# Designing an antibody against a transglutaminase-like protein

The target is a transglutaminase-like domain-containing protein from Candidatus Peregrinibacteria: MSEQPTSSEMPLEFSALVQQFMRLPREKKLVAAYEFVRDIAYGNIGSRSAFDVLDAKKGTCSGKHALLKLLLQELGEEVQSWFAKHNFGKFPIHPWPSELAELQDKDIPDYHDFLKLKVGNEWVTVDAVFDKPLTALGFPALEWDGKTSMQLPIDASEIFPAEGEMEDHKKQLISGLPEEAQKKRKEFLTAMTAWLDANRSSKF

The starting antibody Fv, with heavy and light chains each numbered sequentially: VH: QVQLQQPGAEVVKPGASVRLSCKASGYVFKFYNMNWVKQRPGQGLEWIGNINPHLGLSNHNEKFKSKATLTADTSSSTAYMQLSSLTSDDSAVYYCARLSNLRPGLDYWGQGTTLTVSS VL: DVQMTQSPASLSVSVGETVTITCRASENINNYLAWYQQKQGKSPQLLVYAASNLAAGVPSRFSGSGSGTQYSLKINSLQSEDFGSYYCQHSGESTITFGSGTKLEIK

Computed backbone of the complex, before any changes:
Amino acid sequence: MSEQPTSSEMPLEFSALVQQFMRLPREKKLVAAYEFVRDIAYGNIGSRSAFDVLDAKKGTCSGKHALLKLLLQELGEEVQSWFAKHNFGKFPIHPWPSELAELQDKDIPDYHDFLKLKVGNEWVTVDAVFDKPLTALGFPALEWDGKTSMQLPIDASEIFPAEGEMEDHKKQLISGLPEEAQKKRKEFLTAMTAWLDANRSSKF
Amino acid sequence: QVQLQQPGAEVVKPGASVRLSCKASGYVFKFYNMNWVKQRPGQGLEWIGNINPHLGLSNHNEKFKSKATLTADTSSSTAYMQLSSLTSDDSAVYYCARLSNLRPGLDYWGQGTTLTVSS
Amino acid sequence: DVQMTQSPASLSVSVGETVTITCRASENINNYLAWYQQKQGKSPQLLVYAASNLAAGVPSRFSGSGSGTQYSLKINSLQSEDFGSYYCQHSGESTITFGSGTKLEIK
Repeated sequence: MSEQPTSSEMPLEFSALVQQFMRLPREKKLVAAYEFVRDIAYGNIGSRSAFDVLDAKKGTCSGKHALLKLLLQELGEEVQSWFAKHNFGKFPIHPWPSELAELQDKDIPDYHDFLKLKVGNEWVTVDAVFDKPLTALGFPALEWDGKTSMQLPIDASEIFPAEGEMEDHKKQLISGLPEEAQKKRKEFLTAMTAWLDANRSSKF
Repeated sequence: QVQLQQPGAEVVKPGASVRLSCKASGYVFKFYNMNWVKQRPGQGLEWIGNINPHLGLSNHNEKFKSKATLTADTSSSTAYMQLSSLTSDDSAVYYCARLSNLRPGLDYWGQGTTLTVSS
Repeated sequence: DVQMTQSPASLSVSVGETVTITCRASENINNYLAWYQQKQGKSPQLLVYAASNLAAGVPSRFSGSGSGTQYSLKINSLQSEDFGSYYCQHSGESTITFGSGTKLEIK
């Protein structure tokens, strides 16, 4: 039947999701896409692939924002990938869980992914990293109105645009950290994911 | 464990409406479309339609567009199908079934509700 | 809309035989085809997704194959528990279409 030339094949679920968002009024479309991705559970799955995140319904900032970027681009939006350097030892959870106490206030550098979206003539910050149920565990609430900049949920020391493919640039940034820092970063992500899996509300 | 719970039976009179329910558990309800399937005695499977619980948007087989209204309540993880202007042709088993993630297929099914339209 | 033509409508076969059920789509469906088994009085159960992948727990005597518009479900060395009805199903972006079904009767 109808066939469009493509440079890559999209999974059916993703294409179907795009078409469903396209049925919404313009003022609701962006917020609905944001909320879909935001509410994917935060946690490490060992992949930054957008479709792996969609399949697993779990991902960290890189994977969740890869998915959101792709979704927004398919909805016709101009989107850029950006990084914010921050410290996992000062992760924005209050109170810190006792299970992670050995990592609290340590120097654990990380590069947080987020997006900038063109809205009118301005580039606004969009961050979907923490799912809404995490607020019960002391994480910041993330809400976006579809038009104004969000405040980043982490305490950023440097903010800069991604160059080239975001995943490749992220790998370069992480590999440039001291080896001990890279190990601590992995340790934090693994421990946080395990703690979240054990402590999330299971009632959906 | 994913479960889709449906009432076992409903008996209604011709001309009435009925609302069938499908309560989901064991997964995040809003992330998966819910499908409804009709099966008359001794007959095959007919797709009625689906609903996206996150967006509240539905699609229908054209045959059922005026017969069935699909809704979802994310707070109770329950999908609903209302069937209107019931006739004896509406007597059937009605299944709810979840469309799988990136592996398209109806991977979990309810046990079905047997609807009897009887004067 | 995609139309699915499933054949045969019924089969009567003996335990140990090999059965092939076919499903033809009115257009290329890019392997978005699933197969279901429905035993008497039970809900359908997914056997195969994406044309050729077995669902979890499905015995290896079942296999799916095909591409484009032509698809098949094969049951090698039929067992007594395999009787029932079989359906193919296409998933489009917004709609689903079932084949008419194949009733498999064991002699």

All structures and binding effects described here are computed predictions, not measurements.

## 1. Heavy F31→E/L102→Y

Is the effect of heavy F31→E/L102→Y on affinity positive, negative, or null?

Prediction: Strongly negative. In the starting design, heavy F31 rests against target F36, D39, I40 and K57, while heavy L102 meets target P11, E13 and D55. The variant has no reliable modelled complex, so any explanation is inference. Glutamate may lose nonpolar packing and repel target D39, or tyrosine may be too bulky. The start remains the working design.

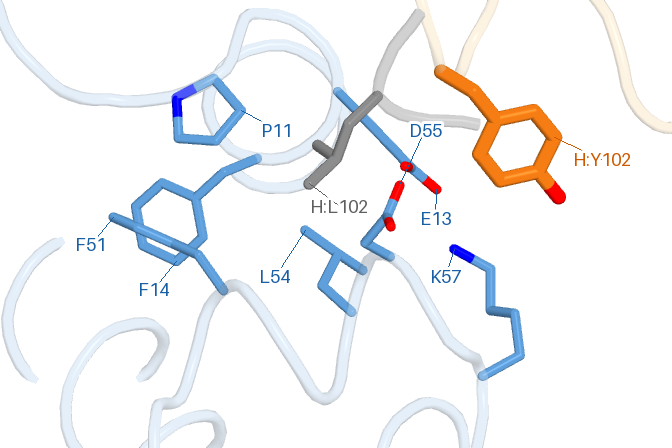
Heavy L102→Y, with the old side chain gray, the new one orange, and target residues including P11, E13 and D55 blue. The close-ups each come from a single predicted structure, whose polar contacts are dashed; only those that persist from model to model count as bonds in the text.

## 2. Heavy K30→E/L55→M/L57→Y

Might the heavy K30→E/L55→M/L57→Y variant be expected to bind the target more poorly?

Prediction: Yes, much poorer binding is expected. Heavy K30 forms a salt bridge with target D39, heavy L55 lies against target Q20 and F21, and heavy L57 against target R23. The variant cannot be placed with confidence. Turning a salt bridge into repulsion is a plausible cause, though either leucine swap could contribute.

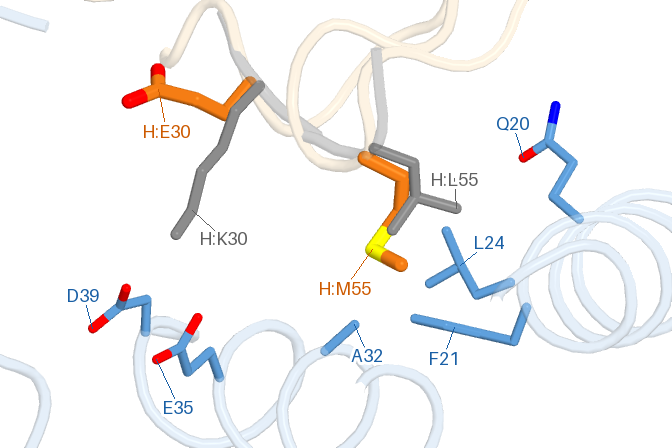
Heavy K30→E/L55→M, overlaid on the earlier pose, near target Q20, F21 and D39.

## 3. Heavy F31→L/H54→Y

Is binding to the target worse or better with heavy F31→L/H54→Y?

Prediction: Far worse. Heavy H54, in CDR-H2, sits against target F21, E35 and F36 and hydrogen-bonds to the backbone of target A32. The longer tyrosine may be unable to keep that bond, while leucine at heavy 31 removes an aromatic ring beside target F36. Without a dependable structure, both explanations stay tentative.

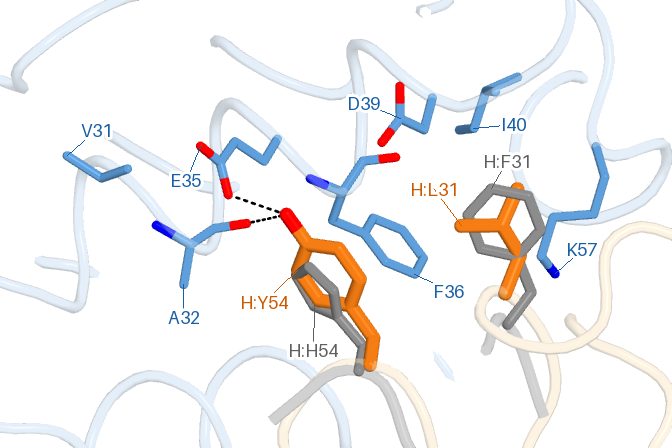
Heavy F31→L/H54→Y beside target A32, E35, F36 and I40.

## 4. Heavy N101→H/R103→W

How would you characterise the effect of heavy N101→H/R103→W on binding?

Prediction: Unfavourable; binding suffers greatly. In CDR-H3, heavy N101 contacts target E13, and heavy R103 only grazes target D55. No convincing complex emerges after the swaps. Replacing a positive side chain with bulky, neutral tryptophan may suit this acidic patch poorly, but the histidine's share is unknown.

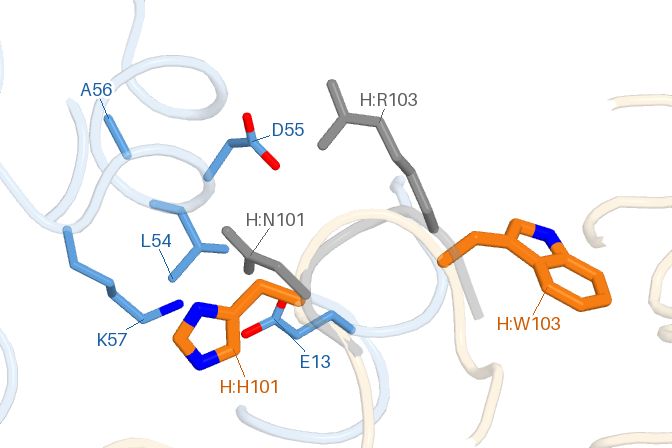
Heavy N101→H/R103→W, overlaid on the earlier pose, near target E13 and D55.

## 5. Heavy F31→L/N101→F

Do the swaps heavy F31→L/N101→F have a positive, negative, or null effect on affinity?

Prediction: Positive. Where heavy N101 meets only target E13, phenylalanine also reaches target P11, F14, L54 and D55. Heavy L31 keeps target F36, I40 and K57 but loses D39, and heavy Y32 gains contact with target K57.

The new ring plausibly helps by covering nonpolar surface, although neither swap is tested alone. Since leucine is tolerated here, heavy H54→Y becomes the likelier problem in variant 3. Both swaps enter the working design.

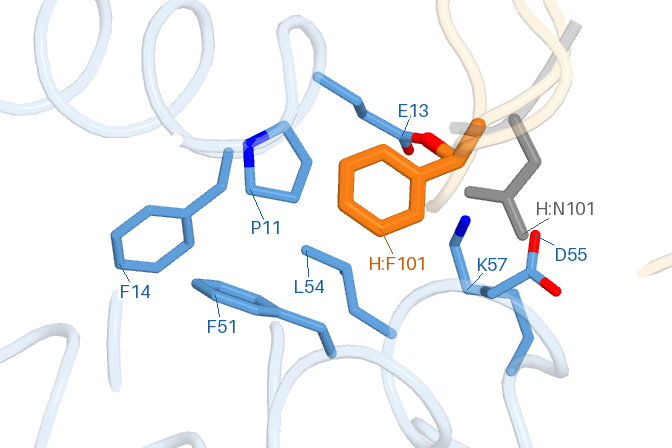
Heavy N101→F among target P11, E13, F14, L54 and D55.

## 6. Heavy S100→G/L102→I

Would you expect poorer binding from heavy S100→G/L102→I?

Prediction: Yes, far poorer. Heavy S100 just brushes target E13, and heavy L102 now lies against target P11, F51 and D55. The variant's placement is uncertain. Glycine may loosen CDR-H3, or isoleucine, which branches next to the backbone, may fit the loop badly.

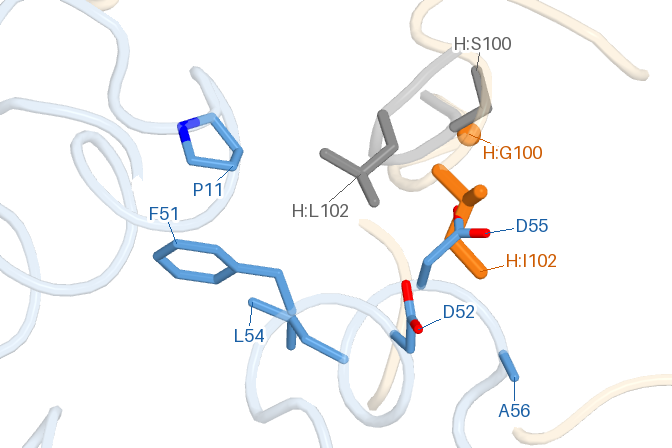
Heavy S100→G/L102→I, overlaid on the earlier pose, near target P11, F51 and D55.

## 7. Heavy N33→F/L102→A and light G92→S

Is binding worse or better with heavy N33→F/L102→A and light G92→S?

Prediction: Better. Heavy F33 settles against target Q20, which asparagine hardly reached. Heavy A102 keeps only target D55, and light S92, like the glycine before it, skims target L12. Heavy F101 gains target L12 and A16 while leaving L54, and light E93 gains target Q19.

Two polar links disappear: heavy N59's hydrogen bond to target R23 and a salt bridge from heavy R103 to target D55. The added packing may outweigh them, but no single swap can be credited. All three join the working design.

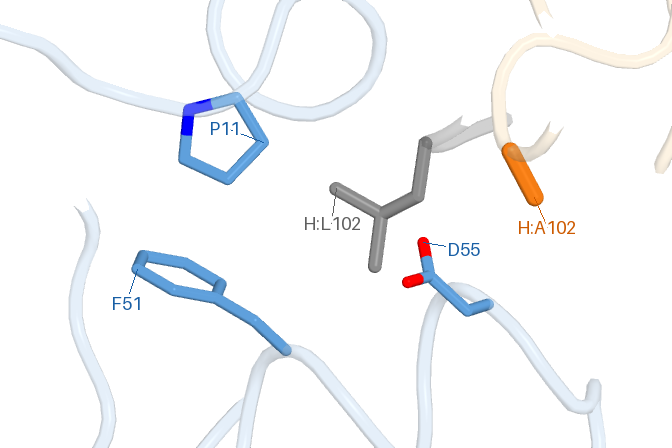
Heavy L102→A beside target P11, F51 and D55.

## 8. Heavy F29→E and light E93→L

How would you describe the effect of heavy F29→E and light E93→L on binding?

Prediction: Very unfavourable; binding falls sharply. Light E93 lies along target L12, S15, A16 and Q19, whereas heavy F29 scarcely meets target F204. The variant yields no trustworthy pose. Phenylalanine at this position usually points inward to support CDR-H1, so a charge could disturb the loop, though the light swap may also matter.

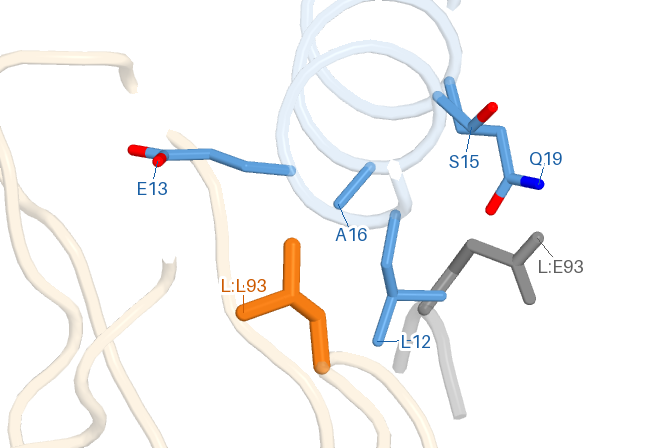
Light E93→L, overlaid on the earlier pose, near target L12, S15, A16 and Q19.

## 9. Heavy F29→L/H54→L/A102→G

Is the effect of heavy F29→L/H54→L/A102→G on affinity positive, negative, or null?

Prediction: Negative, by a wide margin. The new contacts cannot be modelled reliably, but a leucine side chain cannot replace heavy H54's hydrogen bond to target A32. Glycine also removes the heavy A102 methyl group near target D55, and heavy L29 may support its loop less well. Any of these could contribute.

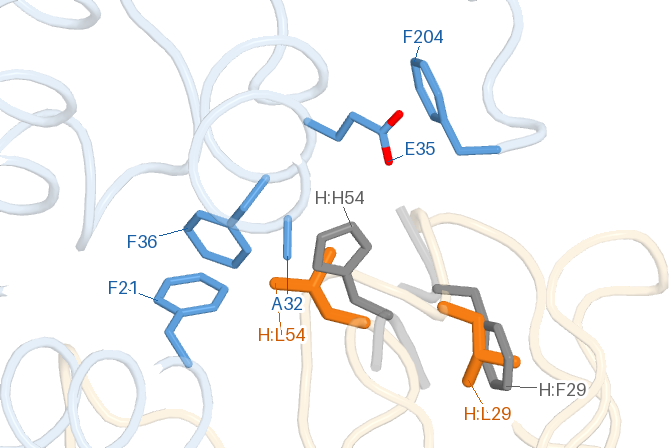
Heavy F29→L/H54→L, overlaid on the earlier pose, near target A32, F36 and F204.

## 10. Heavy V28→Y/Y32→E

Might the heavy V28→Y/Y32→E variant bind more poorly?

Prediction: No; binding should be similar. Heavy Y28 keeps valine's contact with target F204 and adds target A41. At heavy 32, packing against target K57 gives way to a salt bridge with it, but the new charge lies close to the like-charged target E13. Heavy N59 recovers its hydrogen bond to target R23, while heavy K30 loses packing against target D39. Gains and costs seem to cancel, and neither swap is kept.

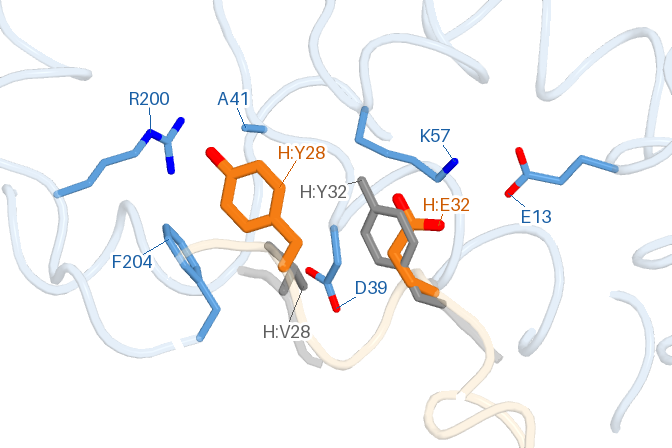
Heavy V28→Y/Y32→E with target E13, A41, K57 and F204.

## 11. Heavy G105→A and light E93→P

Does binding become worse or better with heavy G105→A and light E93→P?

Prediction: Better. Light P93 retains target L12 and A16 but gives up S15 and Q19. Heavy 105 makes no lasting target contact before or after, although neighbouring heavy P104 regains its original contact with target L12.

Contacts alone do not clearly explain the gain. Both swaps restrict backbone motion, which may steady the loops around target L12. The working design takes both.

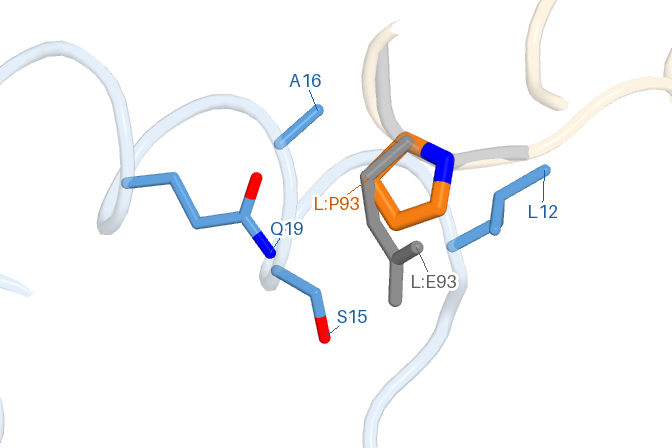
Light E93→P beside target L12, S15, A16 and Q19.

## 12. Heavy F101→E and light Y32→V

How would you characterise the effect of heavy F101→E and light Y32→V on binding?

Prediction: Unfavourable; binding suffers badly. Heavy F101 covers target L12, E13 and A16, and light Y32 also leans on target L12. No credible bound arrangement is found for the variant. Losing both rings probably uncovers that leucine, and glutamate may repel target E13.

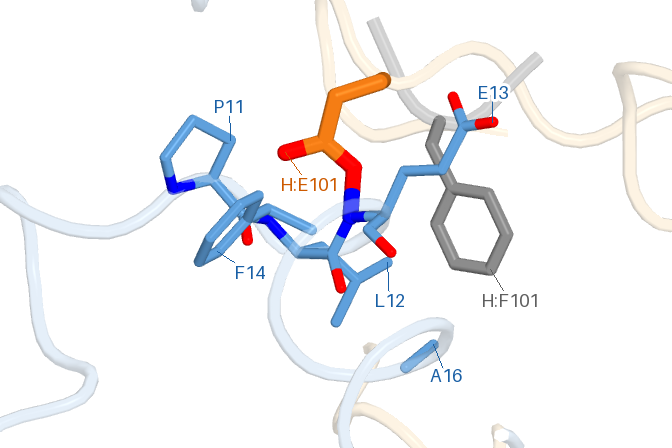
Heavy F101→E near target L12, E13 and A16.

## 13. Heavy V28→W and light P93→E

Should heavy V28→W and light P93→E have a positive, negative, or null effect on affinity?

Prediction: Strongly negative. Heavy V28 contacts target F204, and light P93 contacts target L12 and A16; where their replacements sit is unresolved. Restoring glutamate may undo proline's stiffening, yet earlier designs form modelled complexes with it. Tryptophan may therefore add a problem of shape, even though tyrosine is accommodated in variant 10.

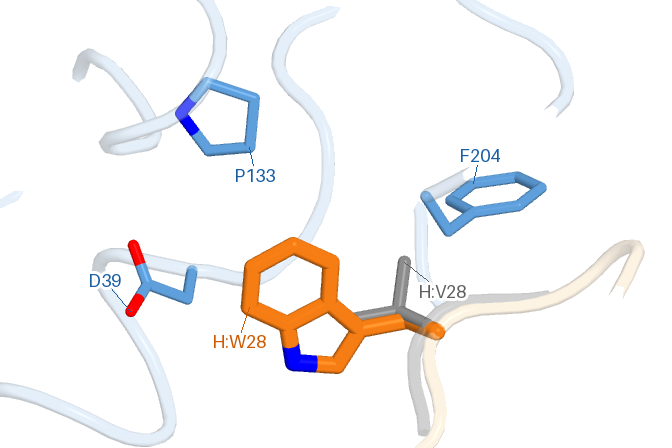
Heavy V28→W, overlaid on the earlier pose, near target D39, P133 and F204.

## 14. Heavy L31→M/H54→I/P104→W

Might heavy L31→M/H54→I/P104→W be expected to weaken binding?

Prediction: Yes, much weaker binding is expected. Heavy L31 meets target F36, I40 and K57, heavy H54 bonds to target A32, and heavy P104 touches target L12. The variant has no dependable pose. Isoleucine cannot supply histidine's hydrogen bond, and tryptophan may distort CDR-H3; methionine's effect cannot be separated from theirs.

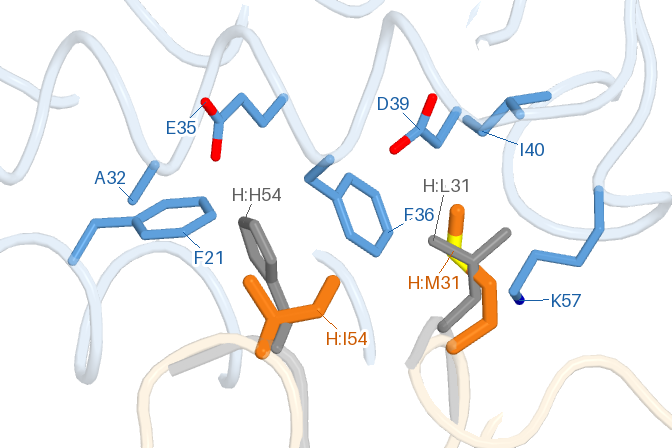
Heavy L31→M/H54→I beside target A32, F36, I40 and K57.

## What the predictions favor

Variant 11 is the best overall, with predicted binding far better than the start and a confidently modelled interface. It carries heavy F31→L/N33→F/N101→F/L102→A/G105→A and light G92→S/E93→P.

Its sequence: VH: QVQLQQPGAEVVKPGASVRLSCKASGYVFKLYFMNWVKQRPGQGLEWIGNINPHLGLSNHNEKFKSKATLTADTSSSTAYMQLSSLTSDDSAVYYCARLSFARPALDYWGQGTTLTVSS VL: DVQMTQSPASLSVSVGETVTITCRASENINNYLAWYQQKQGKSPQLLVYAASNLAAGVPSRFSGSGSGTQYSLKINSLQSEDFGSYYCQHSSPSTITFGSGTKLEIK

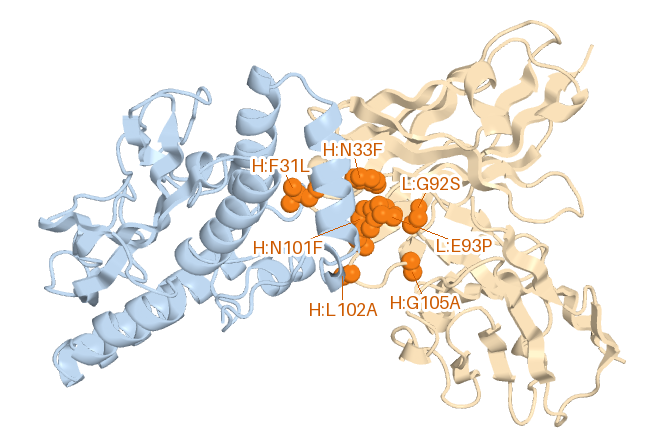
The final complex, with the target pale blue, the binder pale orange, and side chains that differ from the start as orange spheres.

The predictions favor nonpolar cover around target L12 and A16, supplied by aromatic rings at heavy 101 and light 32 and prolines at heavy 104 and light 93. Small alanines suit heavy 102 and 105. Along target Q20 to L24, they favor phenylalanine at heavy 33 and leucines at heavy 55 and 57. Heavy L31 covers target F36 and I40, while heavy V28 meets target F204.

The polar anchors to preserve are heavy K30's salt bridge with target D39 and the hydrogen bonds from heavy H54 to the target A32 backbone, heavy N52 to target Q20, and the heavy S58 backbone to target R23.

The predictions argue against replacing heavy H54, placing glutamate at heavy 29, 30, 31 or 101, or introducing glycine or tryptophan at the CDR-H3 positions tried. Every variant combines swaps, so these preferences for individual positions remain inferences.